Biochemist: The target is the ATP synthase delta subunit from Mycoplasmatota, or possibly one domain of it. Its sequence is: MTKTRFLSFARALHELANEKNNCHEIYQQSLKIIQLVNELPEISRFFCSPVINRNHKTALINQVFGKFFDPLLCDFLKVVVDMHEFHSIIAILKKFLLLVEQVQHVRYVKITSATPLTSEQLTKIKTILEKKLASHLVIKTKVDPSVIAGVRVETESKSFDSTIVGKLKNMKANLLLEKIQGKTNLNGN

The starting minibinder, 65 residues long, is: MSKSKKSKLERRLEELERQRREGREPPSSPAALASQLEGLTEDEKAQFLIAKIEYIMDMVFRRNQ

Predicted starting complex, target first:
């Protein structure tokens, strides 16, 4: 499937969300759909199956997704399914997230840590990331005791940000070392 | 089978309902899903998948402590 079709779908969603002044809600709901599709193979199995009737696919969207997601996003999903492109839904939605981020110069970042971060730790992390990403950040924190060590930093539009993810992983390691060892401004150390 | 015995679909839907009543998450691995769909017609597969996705999404969005 070509990149041009992913962008076409993403631009359509972005334009419709802008017309309704609803981009923030659609952005957050798109993240949730990406999460659901990644974690629940049943969703892709259902929507991508060539032998499952279109009426059943529409029923799942209306009856189940409609309980949790905006009608615009539900209608968008129906279009993607009808055009036989649901196998690319994650890529399409990630492109939409990037379009929203570019227009607003704001990035949404989730920071996951094993223990709650202090206000000082969050401020330091935010300042470093804002400088590296050249963006204003809206940060959500999550405590997950299963995180091995330090912090996990995830941007909300992860598609094709592999170099940024690599830089953030290095930054995560450095921030952990600075916090744990109590070291300060020894530059490059 | 059609007499007093339940169909495969009915048994699998009842197990989902039992898991829902007990508050347990149904298994979501690809192997578990393949087993749950085995022997079902295409209409039956669709019915089962809708029920399973609905239960899981209800749990995800209504998760409480």

Where does it sit?

Structural biologist: On a mostly helical site, mainly through its third helix. The target offers hydrophobic residues such as L36, L40, F46, L60, V64 and F68, along with polar ones such as E39, E42, H56 and K67. Every structure and binding outcome here is computed rather than measured.

Biochemist: Binder S35, in the second helix, has no stable target contact, and V60, in the third, grazes target L36. Does binding survive S35A+V60I intact?

Structural biologist: Yes, and it is predicted to improve, so this mutant becomes the incumbent. A35 makes no lasting contact, while I60 brushes target L36, E39 and L40. Isoleucine may cover more surface and alanine may steady its helix, but their effects can't be separated.

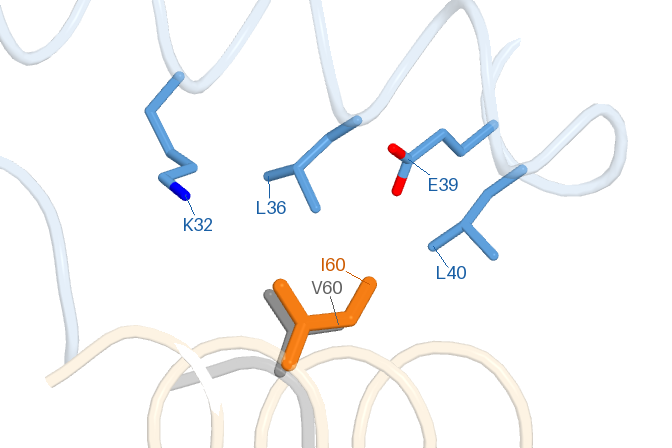
V60I near target K32, L36, E39 and L40, with the old side chain gray, the new one orange and target residues blue. Each close-up shows one of several predicted models, with close polar atoms joined by dashes; the text counts only contacts that most of the models share.

Biochemist: Binder E42 rests on target V51, and binder D43 hydrogen-bonds to target H56. Would E42D+D43S be a stronger or a weaker candidate?

Structural biologist: Much weaker, the prediction suggests. D42 keeps its contact, but S43 only skims the histidine, and binder F61 loses target L36. The missing hydrogen bond may contribute.

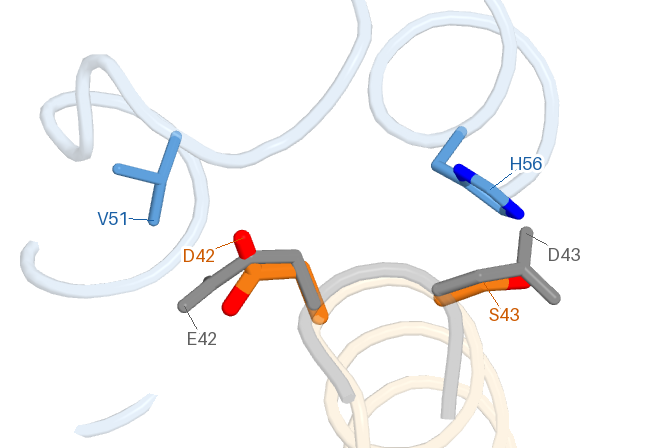
E42D+D43S beside target V51 and H56.

Biochemist: Binder E54 touches target V64 and forms a salt bridge with K67, while binder M57 nestles among target L36, V64, F65 and F68. Is E54L+M57G worth it?

Structural biologist: Probably not; binding is predicted to fall sharply. No reliable bound arrangement emerges. Leucine cannot pair with lysine's charge, and glycine both removes a side chain and tends to loosen helices, so either could be responsible.

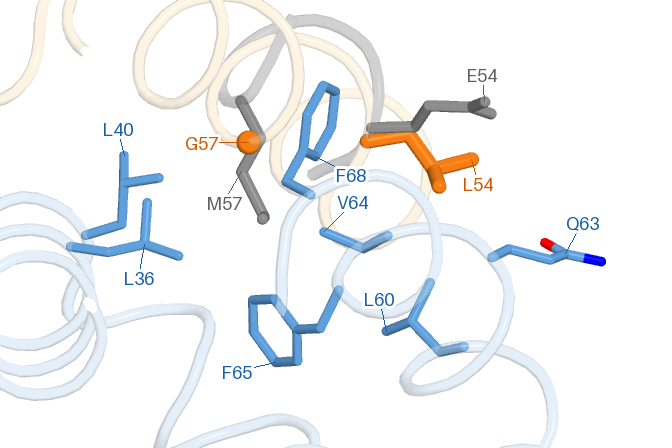
E54L+M57G with target L36, L40, L60, Q63, V64, F65 and F68.

Biochemist: Binder L49 lies against target E42 and F46, and binder M57 sits in that hydrophobic cluster. Does binding survive L49F+M57L?

Structural biologist: Not intact; it is predicted to weaken. F49 adds target I43, but L57 loses target V64. Binder I53 and F61 also lose target E42 and L36, respectively, and binder D58 loses its salt bridge to target K67. The new shapes may shift how the helix sits.

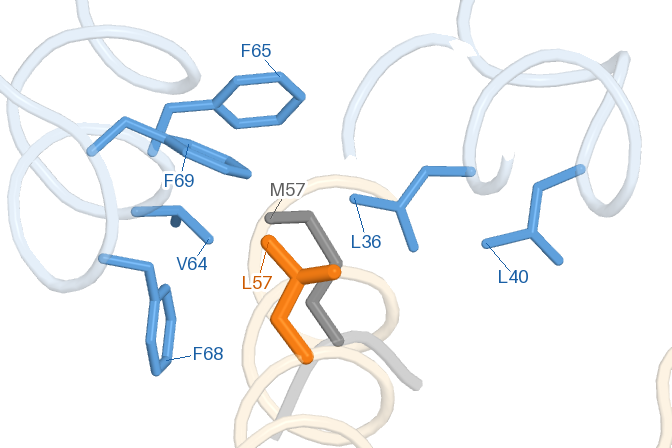
M57L among target L36, L40, V64, F65, F68 and F69.

Biochemist: D43G+F61P replaces the partner of target H56 and a ring contacting target K32, L36, F68 and F69. Stronger or weaker?

Structural biologist: Far weaker in the prediction, with no convincing placement on the target. Proline probably disrupts the helix while removing the ring, and glycine gives up the side-chain hydrogen bond.

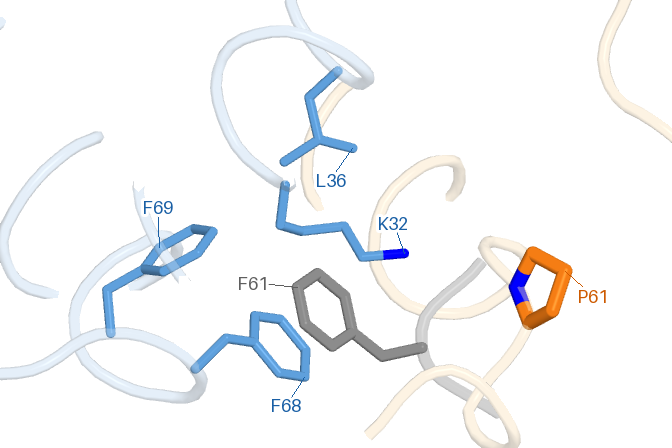
F61P, laid onto the earlier design's pose, with target K32, L36, F68 and F69.

Biochemist: E54Q+F61V changes that same ring and the glutamate paired with target K67. Worth it?

Structural biologist: Probably not; a large loss of binding is expected. Again the complex is too uncertain to read contacts from. Glutamine keeps the size but drops the charge, and valine is small and less suited to helices. Either might matter.

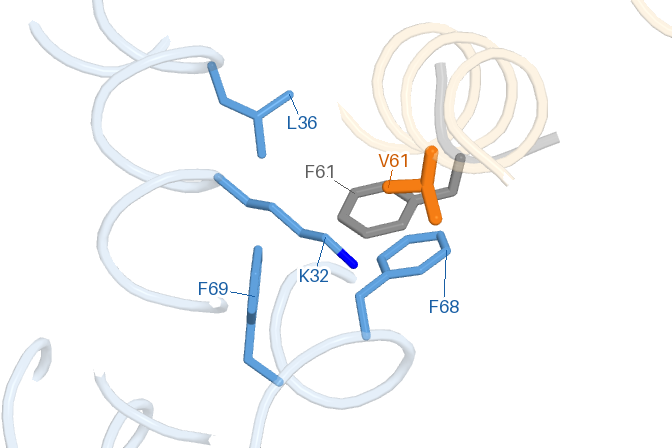
F61V facing target K32, L36, F68 and F69.

Biochemist: Binder I56 leans on target L40, and binder E54 meets target V64 and K67. Does binding come through E54D+I56S intact?

Structural biologist: Yes, and predicted binding improves, making this the incumbent. D54 keeps both contacts, salt bridge included, and S56 still meets target L40. Binder I53 gains target F46, and binder I60 settles against target E39 and L40. Shorter side chains may let the helix seat more closely while preserving the charge pair.

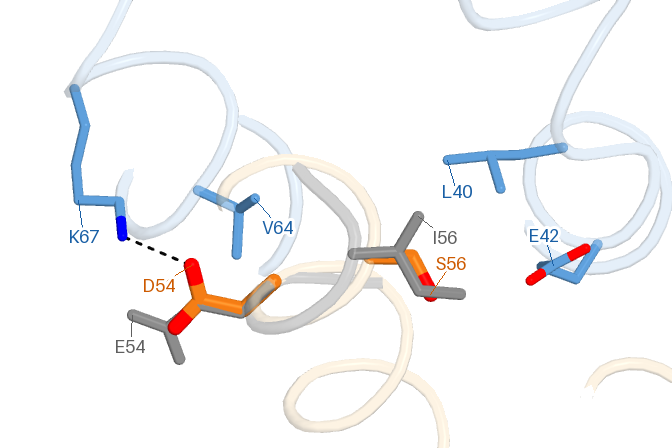
E54D+I56S with target L40, E42, V64 and K67.

Biochemist: Binder E42 now only grazes target V51, while binder M57 still contacts target L36, V64, F65 and F68. Would E42D+M57I be stronger or weaker?

Structural biologist: Neither; the predictions look equivalent. D42 has no stable contact, and I57 keeps only target L36 and F68. Binder A46 loses target F46, but binder R63 gains a salt bridge to target E39, perhaps compensating. Tolerance of E42D here points toward D43S as the earlier problem. The incumbent stays.

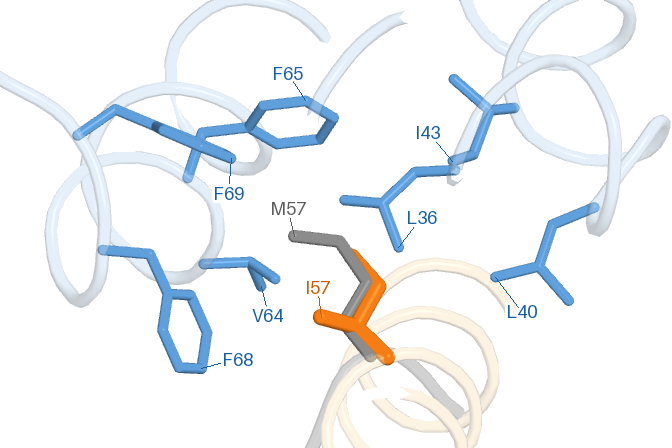
M57I among target L36, L40, I43, V64, F65, F68 and F69.

Biochemist: Binder S56 touches target L40, and binder D58 pairs with target K67. I'm thinking about S56P+D58N. Worth it?

Structural biologist: Probably not; modelled binding drops steeply. P56 still touches the leucine, but N58 merely brushes target K67 and F68. Binder I50 trades target F46 and H56 for A59, among other shifts. A proline-distorted helix and the lost salt bridge are both plausible causes.

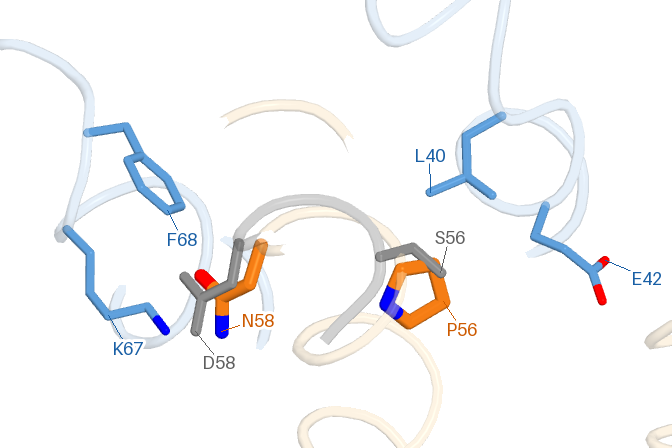
S56P+D58N near target L40, E42, K67 and F68.

Biochemist: In the incumbent, K52 has no steady partner, and F61 lies against target K32, L36, F68 and F69. Does binding survive K52Y+F61L?

Structural biologist: Yes, with a predicted gain, and both edits join the incumbent. Y52 rests against target E42, as does binder L33, while L61 keeps all the ring's partners except F69. Binder M57 gains target I43 and binder R63 pairs with target E39, although binder D58 loses its salt bridge and binder I60 loses target L40. Tyrosine may add useful surface while leucine does enough of the ring's job, but neither is isolated.

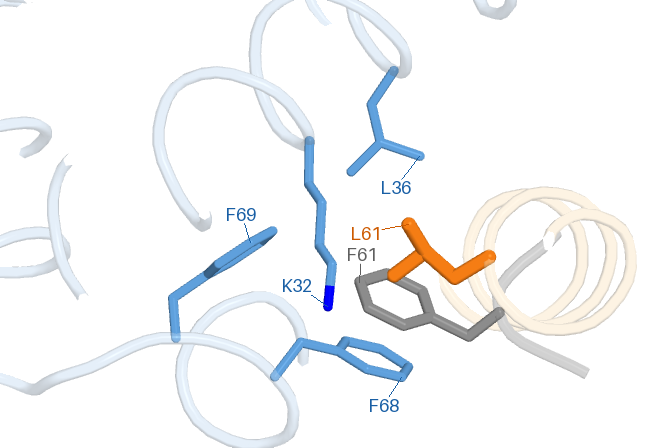
F61L beside target K32, L36, F68 and F69.

Biochemist: Binder L49 contacts target F46, and binder I60 contacts target L36 and E39. Is L49Y+I60Y a stronger or a weaker candidate?

Structural biologist: Weaker, by the prediction. Both tyrosines keep those contacts, and Y60 adds target Q35. However, binder L61 loses target K32, and binder R63 loses its salt bridge. The rings may displace their neighbours, and this is another setback involving an aromatic at binder position 49.

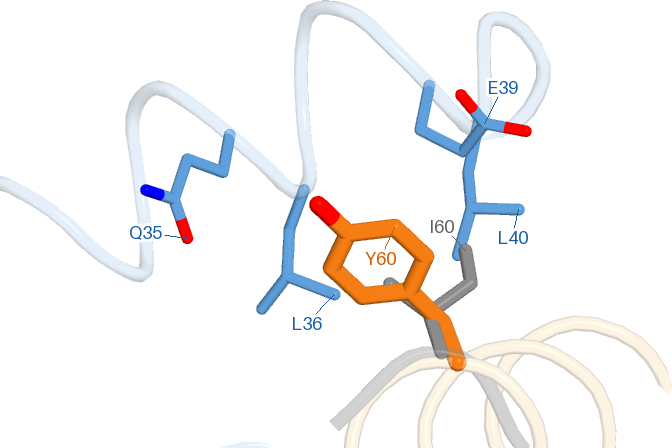
I60Y with target Q35, L36, E39 and L40.

Biochemist: Binder A46 sits against target H56, and binder I53 reaches target E42, I43, F46 and L60. Is A46F+I53V worth making?

Structural biologist: Probably not; computed binding is far poorer. The new phenylalanine touches target F46 and H56, but V53 retains only target L60. Binder D43 loses its hydrogen bond, and binder L49 leaves target F46. Valine may underfill its space while the ring pushes nearby residues away.

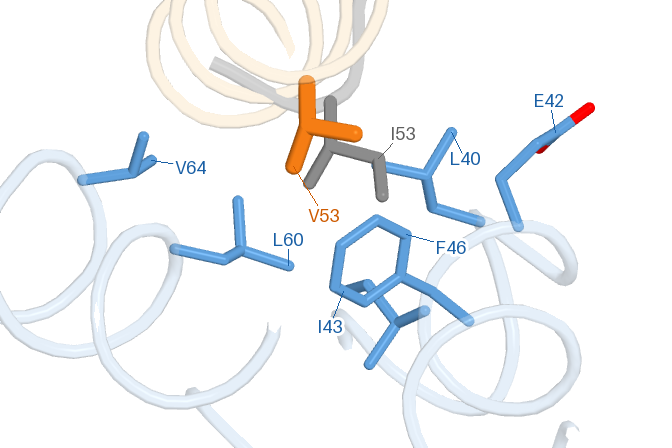
I53V among target L40, E42, I43, F46, L60 and V64.

Biochemist: Binder Q47 skims target H56, and binder M57 spans target L36, I43, V64, F65 and F68. Does binding survive Q47E+M57A?

Structural biologist: Yes, it is predicted to stay about level, so the incumbent stands. E47 still skims the histidine, and A57 keeps only target L36. Binder D43 now touches target H56 without a hydrogen bond, while binder D58 and I60 gain target F68 and Q35, respectively. The contacts don't readily explain why so much lost packing is tolerated.

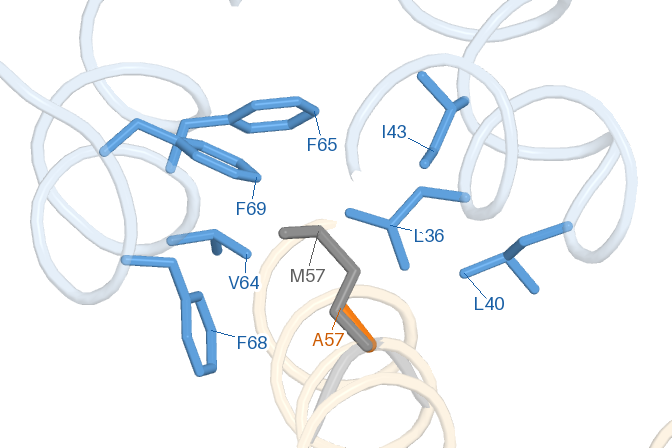
M57A among target L36, L40, I43, V64, F65, F68 and F69.

Biochemist: Binder I60 meets target L36 and E39, and binder L61 meets target K32, L36 and F68. Would I60F+L61K be stronger or weaker?

Structural biologist: Neither; modelled binding is similar, and the incumbent remains. F60 adds target Q35, whereas K61 holds only target F68. A gain at one position may offset a loss at the other.

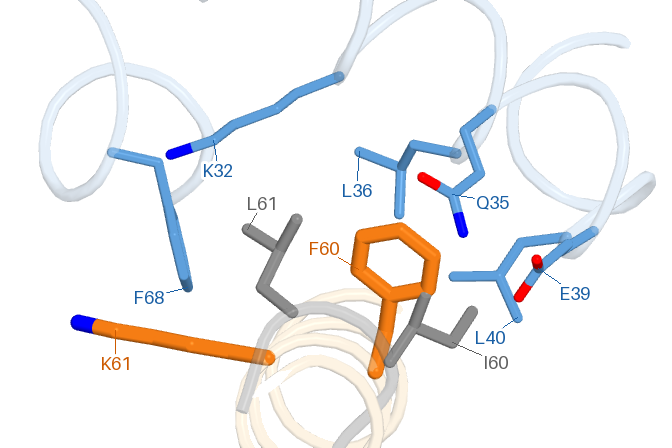
I60F+L61K with target K32, Q35, L36, E39, L40 and F68.

Biochemist: D54T+I60E replaces the aspartate contacting target V64 and K67, and the isoleucine on target L36 and E39. Worth it?

Structural biologist: Probably not; a severe fall in binding is predicted, with no dependable docking. E60 would likely bring a negative charge near target E39. Threonine also removes the charge at binder position 54, and every mutant doing that fares badly, though always alongside another edit.

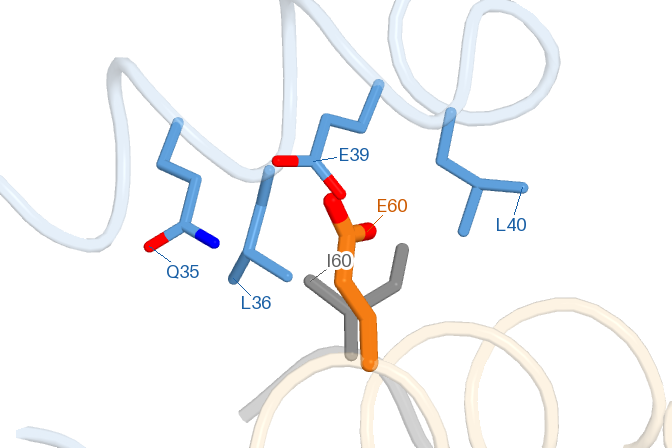
I60E, laid onto the earlier design's pose, with target Q35, L36, E39 and L40.

Biochemist: Binder I60 and L61 share target L36, the former also touching E39 and the latter K32 and F68. Does binding survive I60V+L61I?

Structural biologist: Yes, essentially intact in the prediction, without displacing the incumbent. V60 contacts target L36 and L40, I61 keeps target L36 and F68, and binder M57 gains target L40. These similar side chains probably cover the patch comparably.

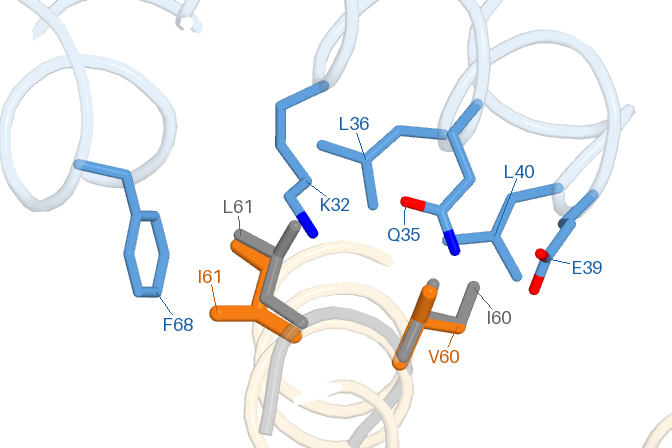
I60V+L61I with target K32, Q35, L36, E39, L40 and F68.

Biochemist: Which design comes out best overall?

Structural biologist: The one carrying S35A+K52Y+E54D+I56S+V60I+F61L. It is predicted to bind far better than the start, with a confidently modelled interface. Its sequence is: MSKSKKSKLERRLEELERQRREGREPPSSPAALAAQLEGLTEDEKAQFLIAYIDYSMDMILRRNQ

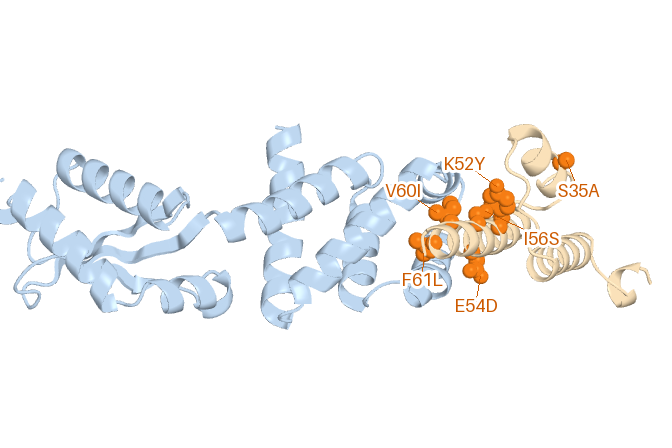
The whole final complex, with the target pale blue, the binder pale orange and side chains that differ from the start as orange spheres.

Biochemist: So what does this target want from a binder?

Structural biologist: The predictions favor an unbroken helix with a hydrophobic face and polar partners along its edges, though paired edits make each position's role an inference. Binder L49, I50 and I53 supply aliphatic packing around target F46 and L60, with a small A46 against target H56. Medium-sized hydrophobic residues at binder positions 60 and 61 cover target L36 and F68, with some latitude in shape. Binder M57 touches a broad patch, yet mutants carrying isoleucine or alanine there hold level.

At the edges, they favor an acid at binder position 54 facing target K67, and binder D43 beside target H56. Serine suffices at binder position 56, and tyrosine at 52 fits against target E42. In the best design, binder R63 also pairs with target E39, and binder N64 hydrogen-bonds to target Q35.

On the binder, the predictions argue against proline or glycine in the contact helix, aromatic bulk at 46 or 49, a smaller residue at 53, losing the acid at 43 or 54, and adding one at 60.